Client: The target is a DUF2007 domain-containing protein from a candidate division WOR-3 bacterium, and the binder is an antibody Fv.

Target sequence: MALKVLYKPKSEIEAITIQSFLESIGIKAFIRSYDLPYFDGIAKMMKAHWGEILVAEEDFEKANEFLKEFLSEKND

Starting design: VH: QVQLVESGAEVKKPGSSVKVSCKASGGTLRRDLISWVRQAPGQGPEWMGGIVSKFGLEKYAPKFQGRVTITADDFAGTVYMELSSLRSEDTAMYYCAKTSFKKGRIYMDVWGKGTTVTVSS VL: QSVLTQPPSVSAAPGQKVTISCSGSSSEYWLLFLSWYQQLPGTAPKLLIYDGTKRPSGIPDRFSGSKSGTSATLGITGLQTGDEADYYCGTVDASLSSPWVFGGGTKLTVL

Predicted starting complex, target first:
């Protein structure tokens, strides 16, 4: 089983929001928060992103499609 | 706006199965979660499960896992729910409902009119 | 992991206002997708408020929703006899064994 990074949320709330969405439609999603081992340039990057949301490789295409719609401000 | 209509009321004996349909008009449902929700007399709604037909994604509440099967016929615009091993406690109004999940929001925006399933000996 | 809790009933006279509360677990995640539904006697539920505070088209502004820390509230002003119904909160939370959950409902009586 291979996991693939789907999205990099900016906060824990955004991570839980996206996980809740994906699992409500039947896609298993995993959350990984970033470690903070040292702060110079990496601390700046980590303030931009809180962590990662991962899905199984076989779920990536469908998860990505629905997530783009979920996050889109445009009406279709 | 899409409209949802469930099949007609049914009276069933304990131990049998029921299959209810939910037909859509005025739109497509392929990308939406179509849920089945039941409501016993005097009680709140209870989510049973749902389907997103575009990729065959299904999710079931643990209480109904193994007894409920939800399927879709995208060509007919219809979603089906089959509940097996019926008991008197399954007597309820059964609804299909469409979940919107665009623009970072999730809510059940369209509900069918509902159909009664009565389980009696 | 906790059921959404609503008072079983509320009542008020026509023209008055009422509030209906919805409480979940101490976690705030159940508030992320909170919505309210109206069920008039003999009818299906109808979406009244989504995203905790927002009204869909066609819902009059005397219906309002708010969220405060650990609870959500549906407010109804200018009560009419036609508002007599059951009201449900509902949400999605991935931490729950059933990701879709509803409150037990609140019966509004307009006297």
């Amino acid at each position: 089983m291979a996991l693939k990074v789907l999205y990099k949320p900016k906060s824990e709330i955004e991570a839980i929001t996206i996980q809740s969405f994906l699992e409500s439609i039947g896609i298993k999603a995993f959350i990984r928060s970033y470690d903070l081992p040292y702060f110079d340039g990496i601390a700046k990057m980590m303030k931009a992103h809180w962590g990662e949301i991962l899905v199984a490789e076989e779920d990536f295409e469908k998860a990505n499609e629905f997530l783009k719609e979920f996050l889109s401000e445009k009406n279709d | 706006q899409v409209q949802l209509v469930e099949s007609g009321a049914e009276v069933k004996k304990p131990g049998s199965s029921v299959k209810v349909s939910c037909k859509a008009s005025g739109g497509t449902l392929r990308r939406d979660l179509i849920s089945w929700v039941r409501q016993a007399p005097g009680q709140g709604p209870e989510w049973m499960g749902g389907i997103v037909s575009k990729f065959g994604l299904e999710k079931y509440a643990p209480k109904f896992q193994g007894r409920v099967t939800i399927t879709a016929d995208d060509f007919a615009g219809t979603v089906y729910m089959e509940l097996s091993s019926l008991r008197s406690e399954d007597t309820a109004m059964y609804y299909c409902a469409k979940t919107s999940f665009k623009k970072g929001r999730i809510y059940m925006d369209v509900w069918g009119k509902g159909t009664t399933v009565t389980v009696s000996s | 992991q906790s059921v959404l809790t609503q008072p079983p009933s509320v009542s008020a006279a026509p023209g008055q206002k009422v509030t209906i509360s919805c409480s979940g677990s101490s976690s705030e995640y159940w508030l992320l997708f909170l919505s309210w539904y109206q069920q008039l006697p003999g009818t299906a539920p109808k979406l009244l408020i989504y995203d905790g505070t927002k009204r869909p088209s066609g819902i009059p502004d005397r219906f309002s929703g708010s969220k405060s820390g650990t609870s959500a509230t549906l407010g109804i002003t200018g009560l009419q006899t036609g508002d007599e119904a059951d009201y449900y909160c509902g949400t999605v939370d991935a931490s729950l064994s059933s990701p879709w959950v509803f409150g037990g409902g609140t019966k509004l009586t307009v006297l």

How does the design sit?

Consultant: It lies across a mostly helical surface. With each chain numbered sequentially, heavy-chain V52, F55, F101 and I106 cover a hydrophobic patch formed by target F21, I25, F66 and F70, while heavy-chain R31 and K54 form salt bridges with target E65. The light chain follows the target helix from E12 to S20. Every structure and outcome we discuss is a computed prediction, with nothing measured.

Client: What does heavy-chain K102P, in CDR-H3, do?

Consultant: It underperforms the starting design, our reference, in silico. The lysine only grazes target E69 and F70, and proline grazes F70 alone. Heavy-chain F101 loses target F66 and light-chain A94 loses its hydrogen bond to target S20, although light-chain W100 gains contact with target S24. Proline may constrain the loop enough to shift the fit.

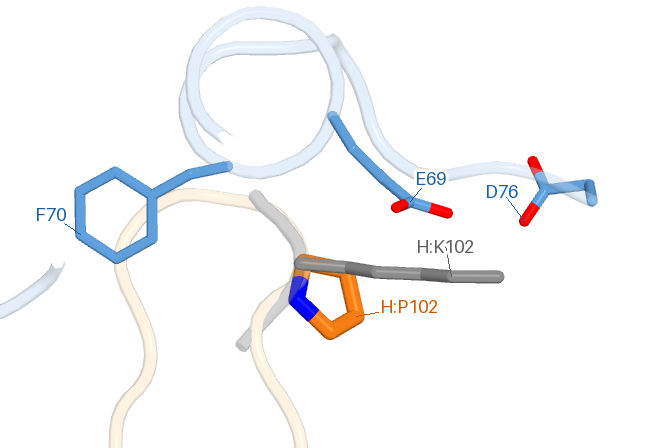
Heavy-chain K102P near target E69, F70 and D76, with the old side chain gray, the new one orange and target residues blue. In every panel, a dashed line is a polar contact in that particular model; the text counts only contacts that most of the models share.

Client: And heavy-chain E58T, in CDR-H2?

Consultant: This variant outperforms the reference in silico and replaces it. Both side chains merely brush target G26, so the contacts don't explain the gain.

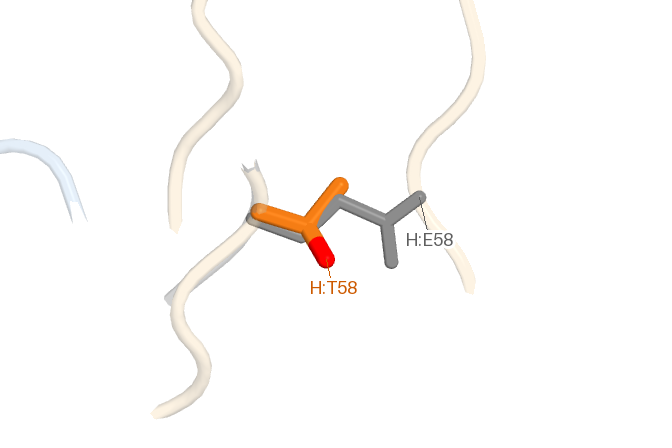
Heavy-chain E58T, with no target residue close enough to draw.

Client: How about light-chain Y29F in CDR-L1 with A94P in CDR-L3?

Consultant: The pair underperforms in silico. Without its hydroxyl, position 29 loses the hydrogen bond to target E12, and it keeps I16 but leaves I13. Proline, which has no backbone NH, gives up alanine's hydrogen bond to target S20 and its packing on Q19 and S20. The salt bridge from heavy-chain R31 to target E65 also goes. Either change could be responsible.

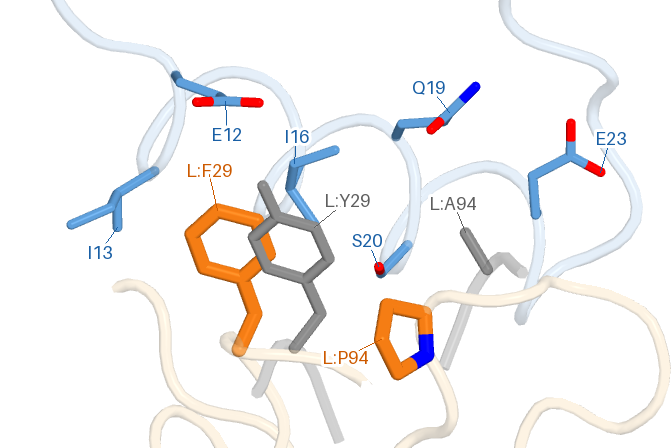
Light-chain Y29F and A94P with target E12, I13, I16, Q19, S20 and E23.

Client: What about heavy-chain F55I with R105Y?

Consultant: That underperforms by a wide margin in silico. F55, in CDR-H2, rests against target K62, E65 and F66, and isoleucine no longer reaches E65. Position 105, in CDR-H3, hardly meets target F70 with either residue. Losing the flat ring is a plausible cause, but R105Y may contribute.

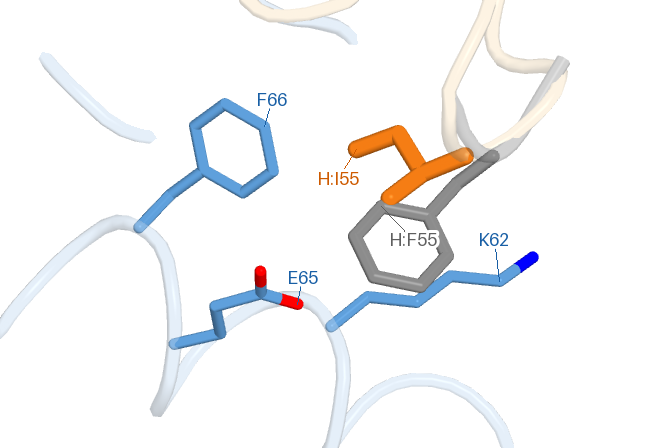
Heavy-chain F55I with target K62, E65 and F66.

Client: And heavy-chain F55H alone?

Consultant: In silico, it is about level with the reference, which stays. Histidine keeps the packing against target K62 and F66 and forms a hydrogen bond to E65. A polar ring can apparently serve where hydrophobic surface meets charged residues.

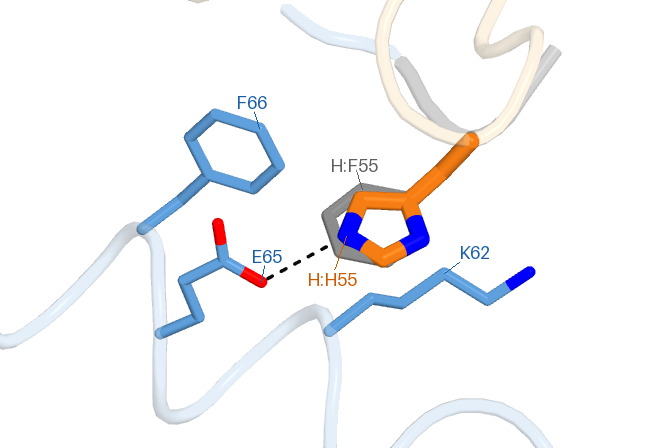
Heavy-chain F55H with target K62, E65 and F66.

Client: What happens with heavy-chain R31N and F55N?

Consultant: The variant underperforms severely in silico. In the reference, R31 in CDR-H1 pairs with target E65 and E69, and F55 covers the adjoining surface. The variant cannot be placed on the target with confidence, so its contacts are unknown. Removing a charge and a ring together may leave this edge poorly anchored.

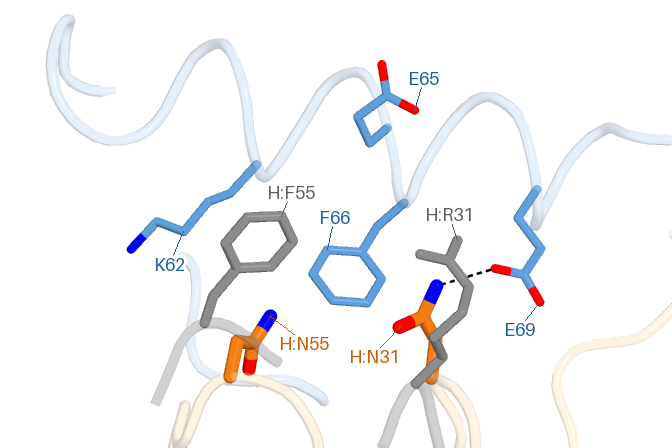
Heavy-chain R31N and F55N with target K62, E65, F66 and E69.

Client: How does light-chain A94L fare?

Consultant: It roughly matches the reference in silico and isn't kept. Leucine holds on to target Q19 and S20 and extends to E23, but the backbone hydrogen bond to S20 disappears. Light-chain F33 also loses target F70, and light-chain V92 loses target S20. Gains and losses may cancel.

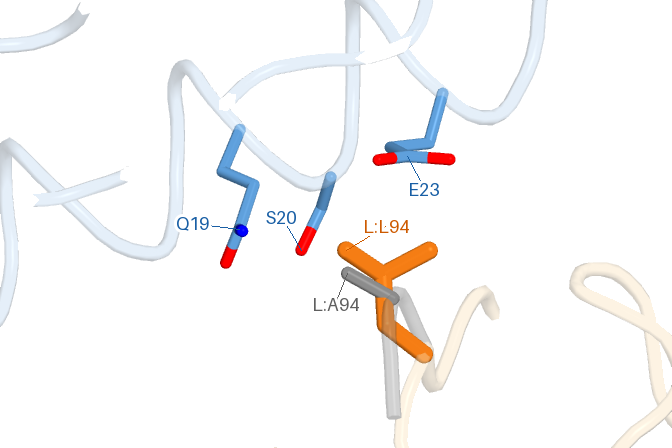
Light-chain A94L with target Q19, S20 and E23.

Client: And light-chain L32N together with A94L?

Consultant: This combination underperforms in silico. L32, in CDR-L1, sits against target I16, whereas asparagine only skims I13 and T17. L94 now packs on target S20 alone. Since A94L by itself is neutral, L32N is the likelier cause, probably because a polar amide is a poor partner for isoleucine.

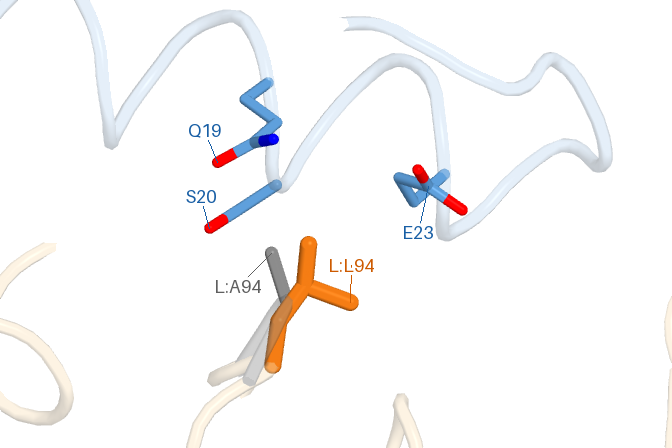
Light-chain A94L with target Q19, S20 and E23.

Client: What of heavy-chain R31K with light-chain A94G?

Consultant: The result is about even in silico, so the reference stands. Lysine keeps the salt bridge to target E69 but loses E65. Glycine retains the backbone hydrogen bond to target S20 without alanine's packing. New contacts may compensate: heavy-chain K59 pairs with target E23, heavy-chain F101 meets target I25, and light-chain W100 bonds to the backbone of target S24.

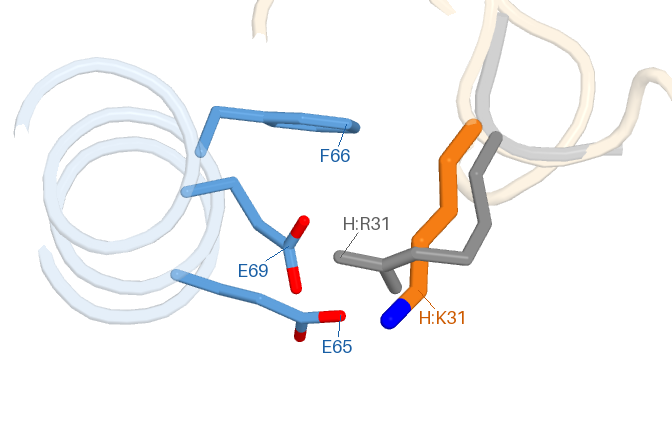
Heavy-chain R31K with target E65, F66 and E69.

Client: And heavy-chain V52P with R105K?

Consultant: Together they underperform heavily in silico. V52, in CDR-H2, spans target I25 and F66, while proline keeps only F66. Position 105 stays marginal beside target F70. Farther away, light-chain Y29, V92 and A94 lose contacts with target E12, S20 and Q19, respectively. That suggests a shifted fit, though neither change is isolated.

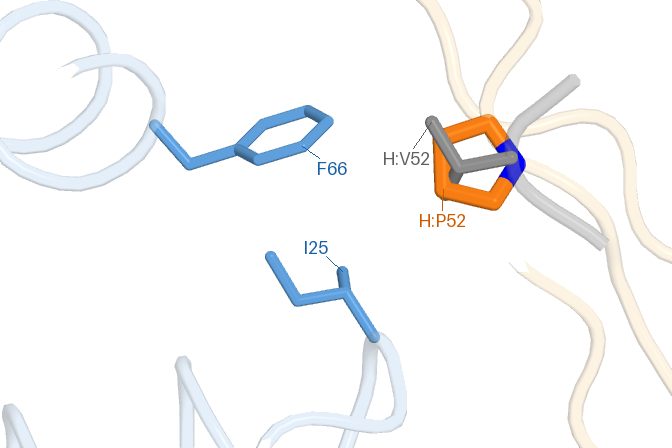
Heavy-chain V52P with target I25 and F66.

Client: How do heavy-chain F55L and F101I do?

Consultant: They underperform the reference greatly in silico. L55 keeps target K62 and F66 and adds a backbone hydrogen bond to K62, but loses E65. I101, in CDR-H3, retains target F21 and F66 and adds I25. Elsewhere the heavy chain gains contacts with target F66 and E69, while heavy-chain L33 loses target I25 and light-chain P99 loses target S24. These exchanges hardly explain so large a drop, but rings may fit this patch better than branched side chains.

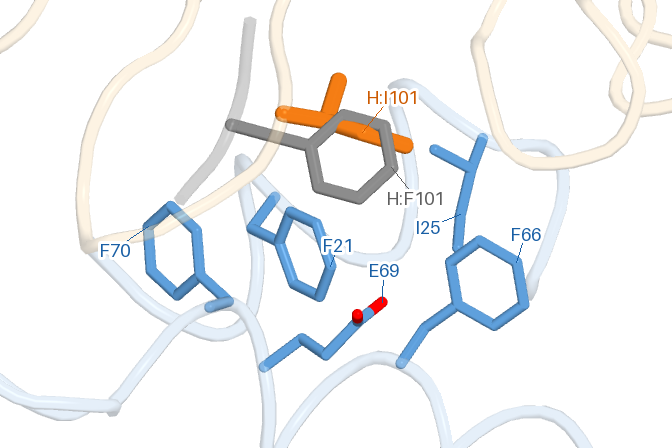
Heavy-chain F101I with target F21, I25, F66, E69 and F70.

Client: What about heavy-chain L57V with I106T?

Consultant: In silico, this variant underperforms. In CDR-H2, the shorter valine keeps target K62 but trades I27 for G26. In CDR-H3, isoleucine lies against target F21 and F70, which the smaller, more polar threonine scarcely reaches. Both changes reduce hydrophobic cover, so either may matter.

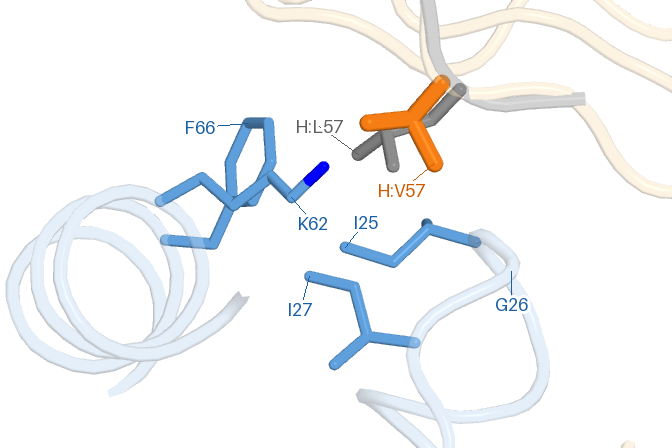
Heavy-chain L57V with target I25, G26, I27, K62 and F66.

Client: And heavy-chain S100Y with G104L, both in CDR-H3?

Consultant: The pair outperforms in silico and becomes the reference. L104 preserves glycine's backbone hydrogen bond with target F70 and adds side-chain packing against F70 and L71. S100 has no lasting contact, and tyrosine just brushes target N75. Filling hydrophobic space is the more visible explanation, although Y100 may share the credit.

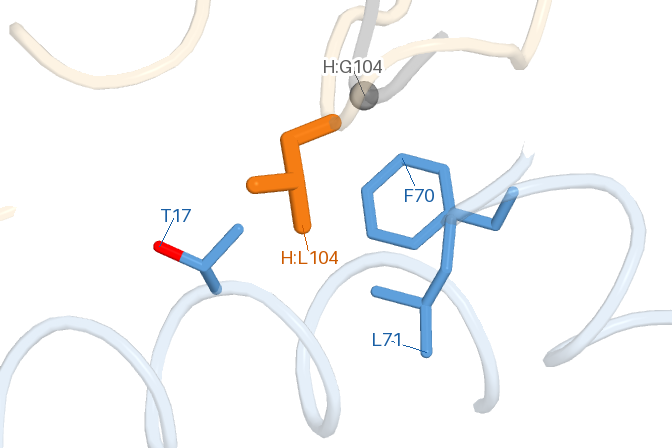
Heavy-chain G104L with target T17, F70 and L71.

Client: What does heavy-chain K59M give?

Consultant: It underperforms the new reference in silico. Lysine, in CDR-H2, rests on target G26. Methionine keeps that and adds I25, and light-chain V92 gains target S24. The contacts don't account for the decline, though losing a positive charge near target E23 could play a part.

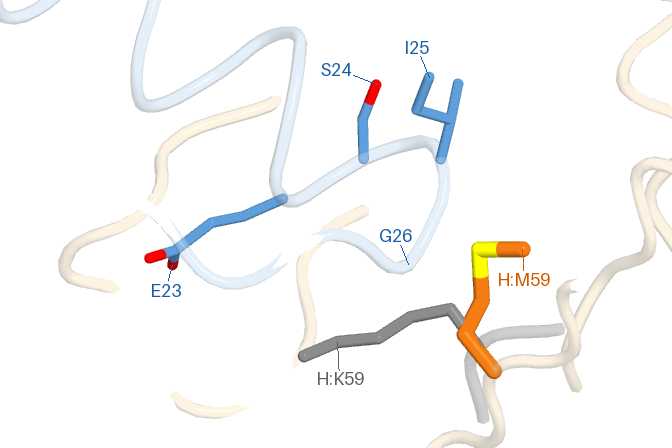
Heavy-chain K59M with target E23, S24, I25 and G26.

Client: And heavy-chain L33Y with F101Y?

Consultant: This variant outperforms in silico and takes over as the reference. In CDR-H1, L33 packs only on target I25. Tyrosine keeps that, packs on S24, and hydrogen-bonds to both the side chain and backbone of S24. Y101 meets target F21, F66 and E69, just as phenylalanine does. Heavy-chain L57, K59 and L104 also gain target F66, S24 and T17, respectively. The new polar contacts may explain the gain, but the two changes aren't separated.

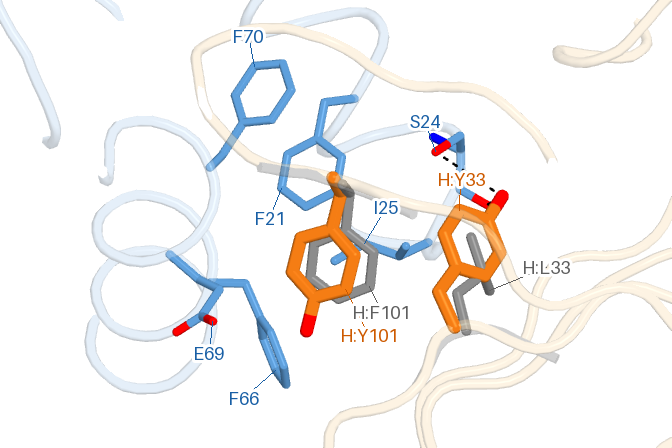
Heavy-chain L33Y and F101Y with target F21, S24, I25, F66, E69 and F70.

Client: Which design comes out best overall?

Consultant: That one, carrying heavy-chain L33Y, E58T, S100Y, F101Y and G104L with the light chain unchanged. It far outperforms the starting design in silico, and its predicted interface is moderately confident.

Final design: VH: QVQLVESGAEVKKPGSSVKVSCKASGGTLRRDYISWVRQAPGQGPEWMGGIVSKFGLTKYAPKFQGRVTITADDFAGTVYMELSSLRSEDTAMYYCAKTYYKKLRIYMDVWGKGTTVTVSS VL: QSVLTQPPSVSAAPGQKVTISCSGSSSEYWLLFLSWYQQLPGTAPKLLIYDGTKRPSGIPDRFSGSKSGTSATLGITGLQTGDEADYYCGTVDASLSSPWVFGGGTKLTVL

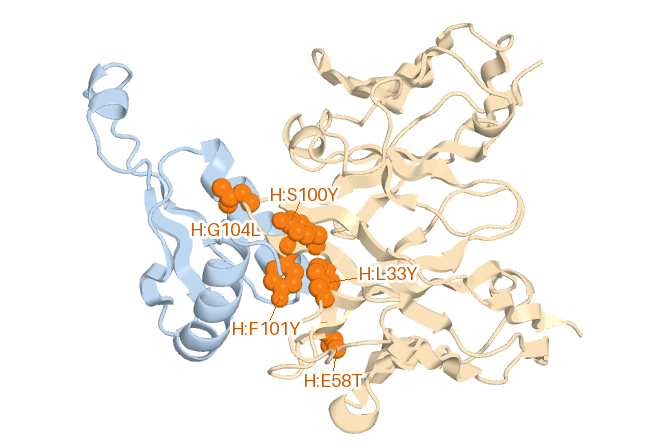
The final complex, with the target pale blue, the binder pale orange and the side chains that differ from the start as orange spheres.

Client: So what does this target want from a binder?

Consultant: The predictions favor broad hydrophobic cover of target F21, I25, F66, F70 and L71. In the heavy chain, that means rings at 55 and 101, with histidine tolerated at 55, and aliphatic side chains at 52, 57, 104 and 106. The CDR-H3 backbone bonds to target F70, and heavy-chain Y33 combines packing with hydrogen bonds at target S24.

Around the patch, they favor positive heavy-chain residues at 31, 54 and 102 facing target E65, E69 and D76, along with lysine at 59 and threonine at 58. In the light chain, they favor Y29 bonding to target E12 and a hydrophobic residue at 32 against target I16, with F33 covering target T17, S20 and F70. Light-chain position 94 appears more forgiving.

Variants that bring proline into these loops, replace the heavy-chain rings with non-aromatic side chains, or shrink hydrophobic contacts are predicted to fare worse. Most of that evidence comes from paired changes, so the case against any one of them is tentative.